A phenylalanine following a pair of glycines marks the strand at the centre of this site, on a DUF6843 domain-containing protein from Brevibacillus. No binding measurements enter this discussion; every structure and effect is predicted.

Target: MTIKTIVRIAIVWAILTVTGCSASNEKTNDLYLLPEGYEGIAYAFYNVKNAPPLTKEGDYDVYLMNEKGYFVTSTPDMEYGRITDKYYYIDKQGQRKPIQDGCVRALGTGGFSTSIGEPESIEIRYTGIEVTQTNCGKAFKEGENSTLAEDVDAVIDEILKEYEKASN

Starting binder: EPGVTTEIRVEALDDDGIIVSLEMTDPAKGRRREFTFAVRVDEEDRAAILARFGGVTVRISRAVYKKLRRARNNKERTEILAAAAQ

The binder's third strand pairs with the target's strand from Thr109 through Phe112 to Thr114, while binder residues 72 to 74 meet the target loop around Ser146. Each design edits the running best and is compared with it.

Problem. With Arg33Ser + Glu34Asp + Ala38Pro, is the binder predicted to attach better?

Solution. Yes, and this becomes the running best. All three sit in the pairing strand. Ser33 gives up the salt bridge to target Asp153, and Pro38 brushes target Leu107. The shorter Asp34 keeps the bridge to target Arg125 and adds a hydrogen bond to target Gly111's backbone, perhaps steadying the pairing.

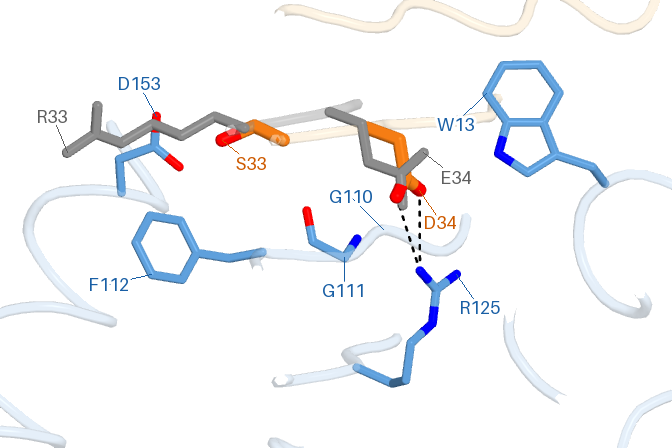
Glu34Asp and Arg33Ser near target Gly111, Phe112, Arg125 and Asp153, with old side chains gray, new ones orange and target residues blue. The close-ups each come from a single predicted structure, whose polar contacts are dashed; the text goes by what most predictions agree on, which may be fewer bonds.

Problem. Should we expect Glu23Pro + Arg40Asn to strengthen, weaken or preserve binding?

Solution. Weaken it greatly, by this estimate, with no reliable placement of the binder. Arg40 had rested against target Glu142. Glu23 had no lasting contact, but proline lacks a backbone NH and may disrupt the second strand. Either edit could be responsible.

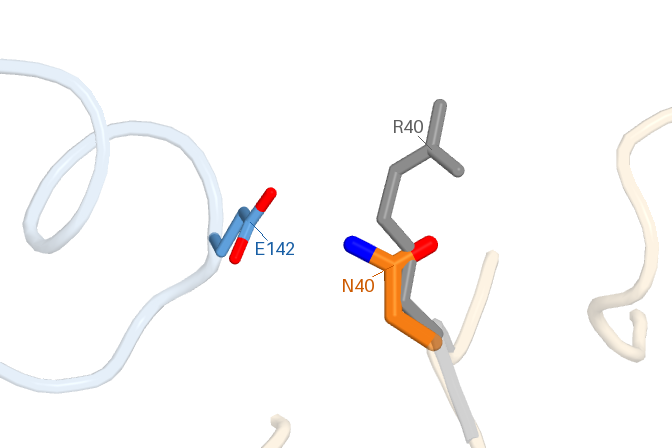
Arg40Asn beside target Glu142, with the variant laid onto the earlier pose.

Problem. What happens to binding when the binder carries Arg72Gln?

Solution. It probably stays level, so the running best stands. This loop residue still leans on target Ala149, and its backbone hydrogen bond moves from target Ser146 to Arg105. The positive charge seems dispensable.

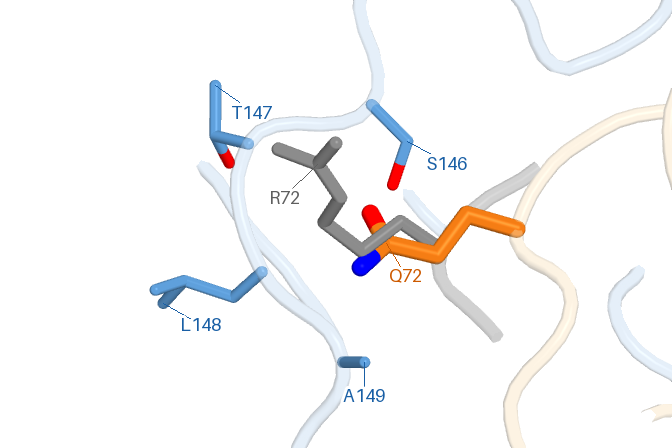
Arg72Gln beside target Ser146 to Ala149.

Problem. Does Glu11Asp + Arg40Lys improve predicted attachment?

Solution. Yes, and both edits are kept. The binder shifts, but its contacts do not explain the gain: position 11, in the first strand, has no steady partner, and Lys40 touches target Glu142 less than arginine did.

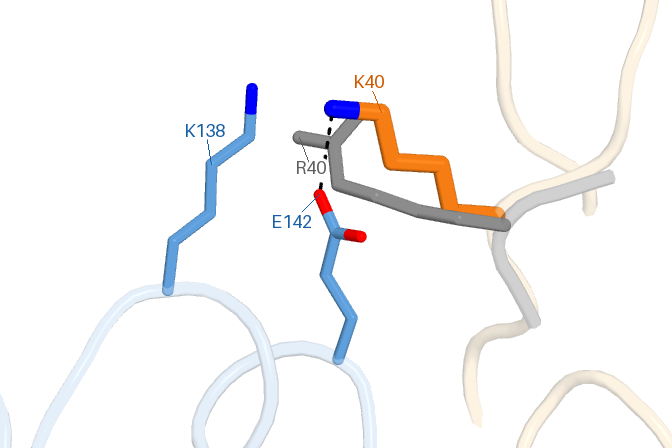
Arg40Lys near target Lys138 and Glu142.

Problem. What is our best estimate for Arg9Tyr + Lys29Asp + Arg32His?

Solution. Predicted binding weakens, and the edits are dropped. Tyr9 finds no partner, while Asp29, in a loop, gains a backbone hydrogen bond to target Thr114. His32 keeps its backbone pairing with target Ser113 but loses another hydrogen bond to it, which may outweigh relief from the like charge of target Arg125.

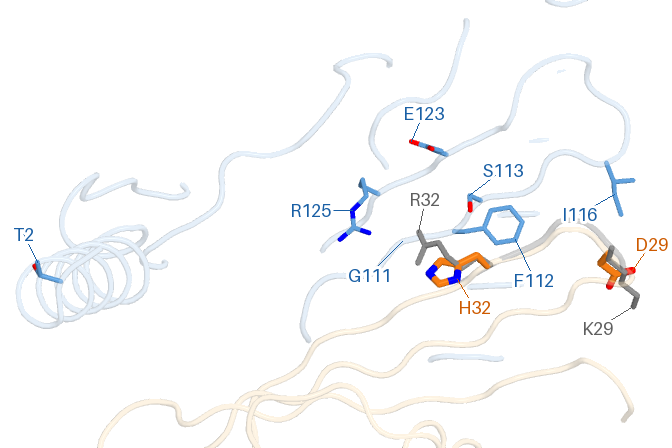
Arg32His and Lys29Asp near target Phe112, Ser113 and Arg125.

Problem. What becomes of binding with Gly17His + Lys67Arg + Arg70Lys + Arg72Pro?

Solution. It probably improves, giving a new running best. His17 and Arg67 make no steady contact, and Lys70 grazes target Ala149. Pro72 trades arginine's contacts for packing on target Thr147 and Leu148 and a backbone bond to Ser146. Binder Asn73 and Asn74 gain hydrogen bonds to the backbones of target Ser146 and Gly143. Proline's rigidity may organise this loop, though no edit is isolated.

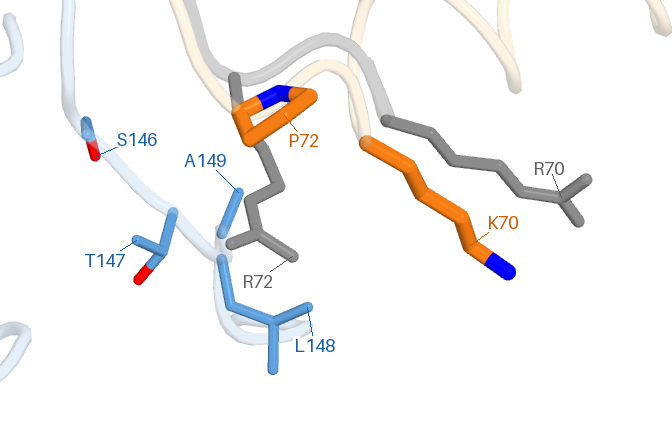
Arg72Pro and Arg70Lys beside target Ser146 to Ala149.

Problem. After Arg9Tyr + Ala12Leu + Asn73Leu + Asn74Gln, does the modelled binder attach better?

Solution. No, less well, so we keep the running best. Tyr9 meets target Arg8, and Leu12 has no steady contact. Leu73 and Gln74 lose the hydrogen bonds to target Ser146 and Gly143, suggesting that this loop's exposed backbone prefers short, polar partners.

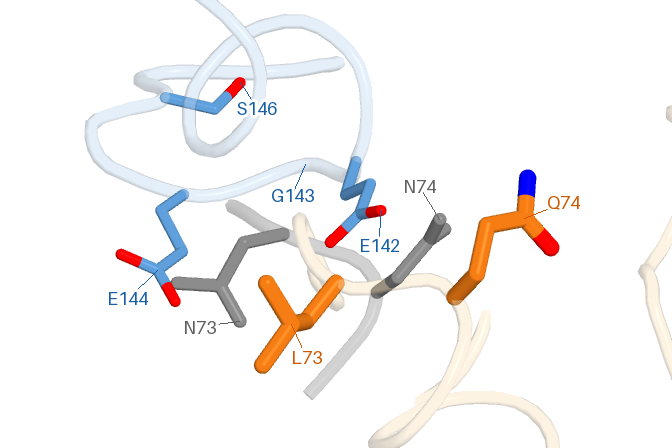
Asn73Leu and Asn74Gln beside target Glu142, Gly143, Glu144 and Ser146.

Problem. Is Lys40Pro + Pro72Arg expected to strengthen, weaken or preserve binding?

Solution. Weaken it, by this estimate; neither edit stays. Pro40 cannot keep the salt bridge that lysine has by now formed with target Glu142. Arg72 returns to target Ala149, and both it and binder Asn73 lose their bonds to target Ser146. A new bridge from binder Arg69 to target Asp153 apparently cannot compensate.

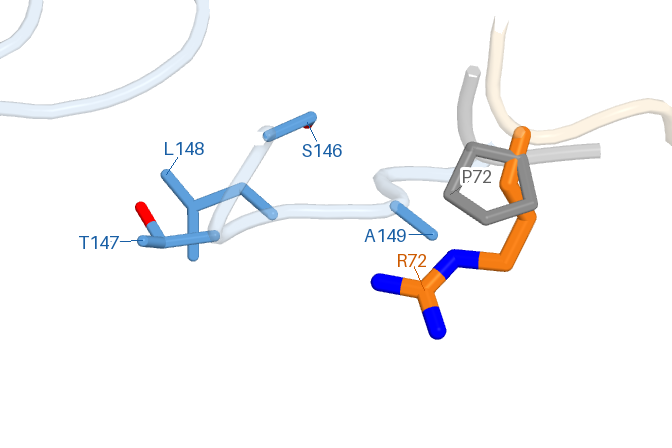
Pro72Arg beside target Ser146 to Ala149.

Problem. What happens to binding with Glu44Ala?

Solution. It probably improves, and the edit is carried forward. Neither residue at this first-helix position holds a target contact. The binder shifts, bringing its Arg32 near the like-charged target Lys4, so the contacts leave the gain unexplained.

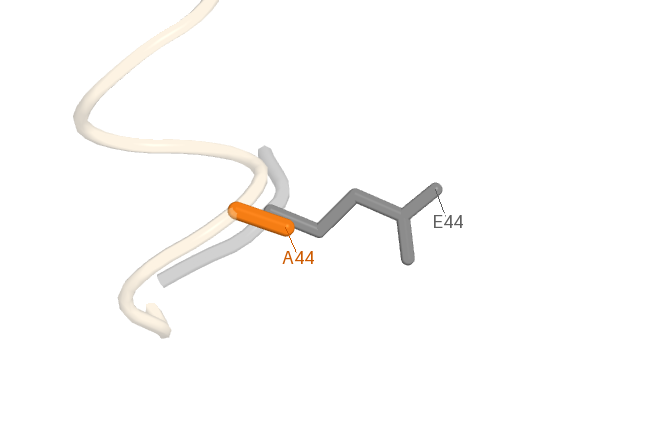
Glu44Ala, with no target residue close enough to draw.

Problem. Is attachment predicted to be better after His17Leu + Asn74Tyr?

Solution. No, far worse, and the design is set aside. Position 17 has no steady contact either way. Tyr74, in the third helix, lies against target Glu142 but loses the hydrogen bonds to it and Gly143, while binder Asn73 lets go of target Ser146. The ring may be too bulky here.

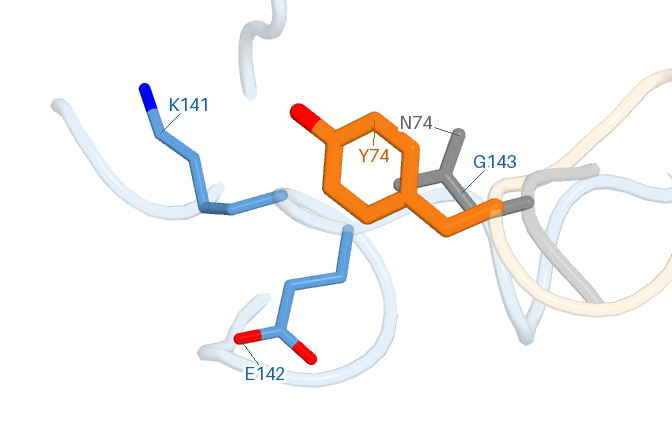
Asn74Tyr beside target Lys141, Glu142 and Gly143.

Problem. What effect would we estimate for Phe35Gln + Asn74Ser?

Solution. Predicted binding strengthens, and this is the new running best. Gln35, in the pairing strand, exchanges packing around target Tyr126 for a hydrogen bond to target Glu150. Little Ser74 bonds to target Gly143 through both backbone and side chain. As the binder shifts, its Arg69 and Lys70 bridge to target Asp153 and Asp151. Polar partners seem to suit this acidic patch, though the two edits cannot be separated.

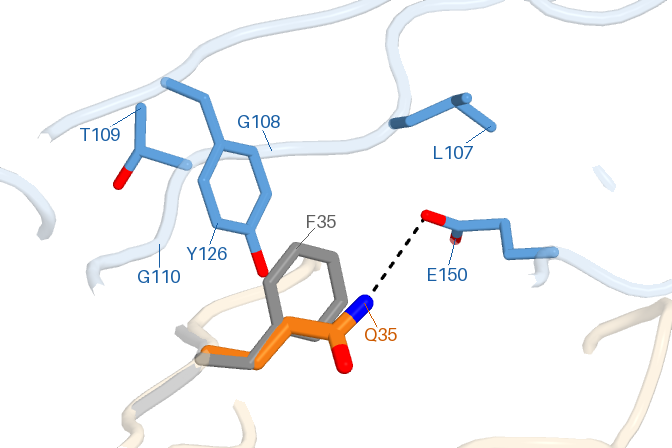
Phe35Gln near target Thr109, Tyr126 and Glu150.

Problem. How does binding respond to Phe37Asn + Thr57Asp?

Solution. It probably deteriorates sharply, so both are discarded. Asn37 bonds to target Leu107's backbone, and Asp57, in a loop, bridges to target Arg8. Yet the binder moves, and its His17 and Gln35 lose hydrogen bonds to target Glu142 and Glu150. Phe37 scarcely touched the target, so it may instead support the binder's fold.

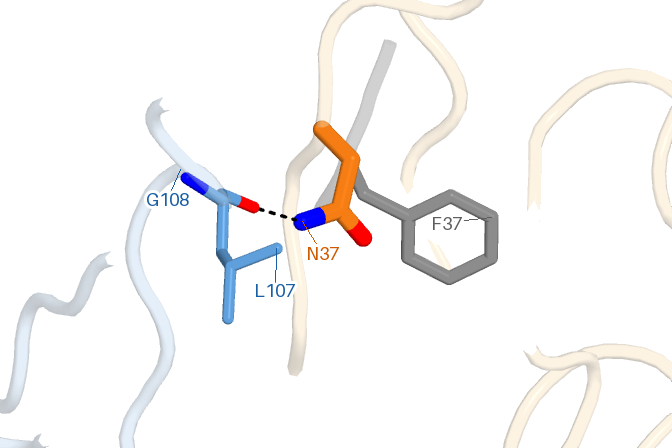
Phe37Asn beside target Leu107 and Gly108.

Problem. Does the model attach better with Arg31Gln + Arg32Lys?

Solution. No, about as before, and the running best stays. Gln31 settles against target Phe112 and Thr114. Lys32 leaves target Met1 and Arg125 but keeps the backbone pairing with Ser113, so another flexible, basic side chain seems acceptable.

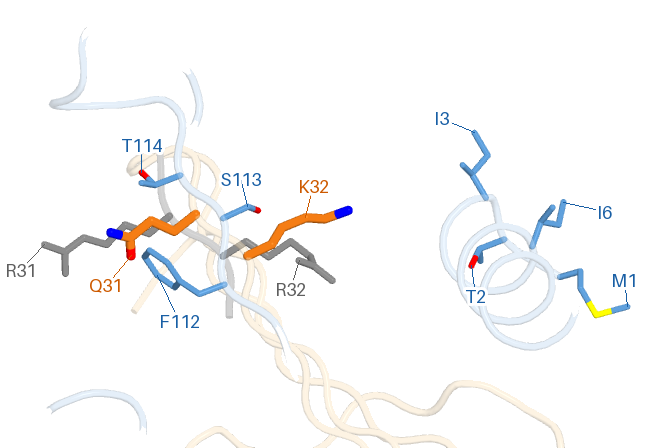
Arg32Lys and Arg31Gln near target Met1, Phe112, Ser113 and Thr114.

Problem. Should His17Gln + Arg32Trp + Asn73Ala strengthen, weaken or preserve binding?

Solution. Weaken it greatly, by this estimate; none is kept. Trp32 adds packing on target Val7, Gly111 and Phe112, but Gln17 and Ala73 lose hydrogen bonds to target Glu142 and Ser146. The shifted binder also loses its Lys40 bridge to target Glu144. Extra hydrophobic contact appears a poor trade for these polar links.

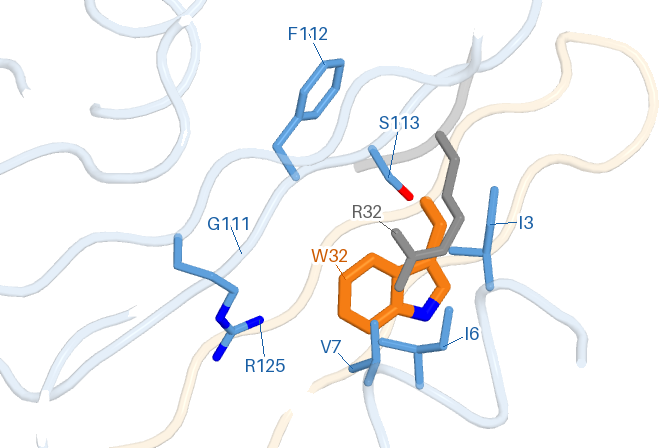
Arg32Trp near target Val7, Gly111, Phe112 and Ser113.

Problem. What happens to binding under Leu13Phe + Ile19Val?

Solution. It probably stays level, leaving the running best unchanged. In the first strand, Phe13 packs against target Trp13 where leucine grazed target Thr19; Val19, in the second, has no steady partner. Both remain hydrophobic and lie outside the main site, which may explain the indifference.

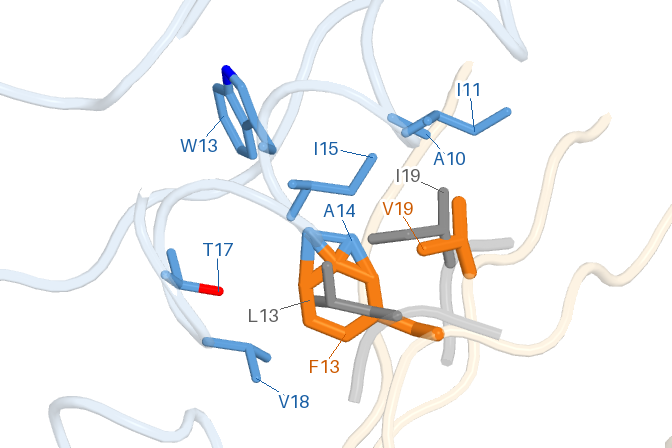
Leu13Phe and Ile19Val near target Ala10, Trp13 and Thr17.

Problem. With Asp34Asn + Arg69Leu, is the binder expected to attach better?

Solution. No, much less well, and the edits are dropped. Asn34 retains its bonds to target Gly111, but the salt bridge to target Arg125 becomes a hydrogen bond. Leu69, in the second helix, abandons target Asp153, and binder Lys70 and Gln35 lose target Asp151 and Glu150. Lost charge pairing is a likely cause.

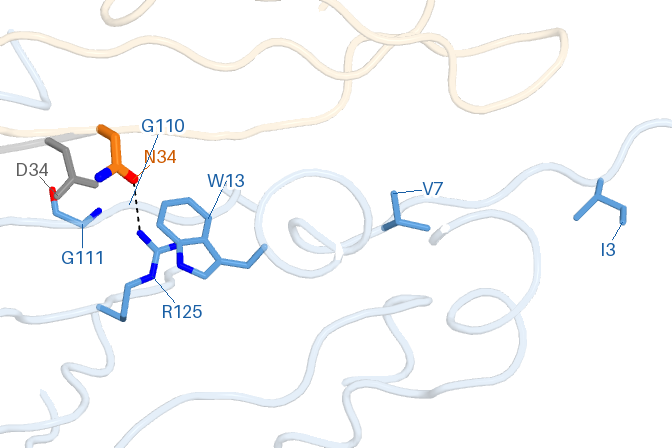
Asp34Asn near target Trp13, Gly111 and Arg125.

The overall best is the design completed by Phe35Gln + Asn74Ser, with a confidently modelled interface and far better predicted binding than the start.

Final binder: EPGVTTEIRVDALDDDHIIVSLEMTDPAKGRRSDQTFPVKVDEADRAAILARFGGVTVRISRAVYKRLRKAPNSKERTEILAAAAQ

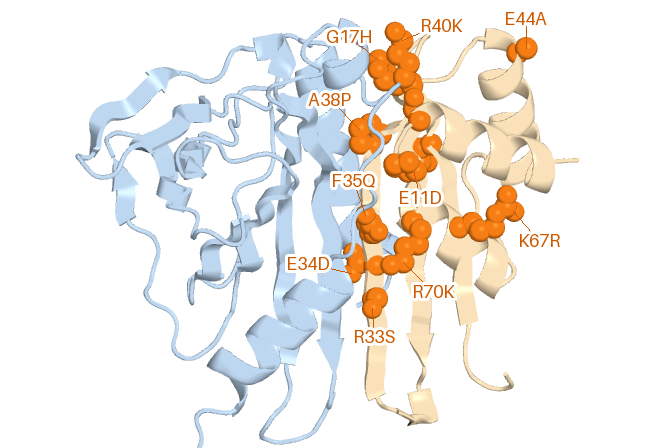
The final complex, target pale blue and binder pale orange, with side chains that differ from the start as orange spheres.

What does this target want? The predictions favor a strand whose backbone pairs at binder positions 30, 32, 34 and 36 with target Ser115, Ser113, Gly111 and Thr109. Along it they favor arginine or lysine at 32, aspartate at 34 facing target Arg125, and glutamine at 35 facing target Glu150.

Around the target's acidic stretch, they favor binder Lys40, Arg69, Lys70 and Arg77, pairing respectively with Glu144, Asp153, Asp151 and Glu150, plus binder His17 toward Glu142. Against that stretch's backbone they favor rigid Pro72 and the short, polar Asn73 and Ser74.

They disfavor rings at 32, nonpolar residues at 73, large ones at 74, neutralising 34 and 69, replacing Phe37, and proline at 23 or 40. Most of these edits come in groups, so the preferences remain inferences.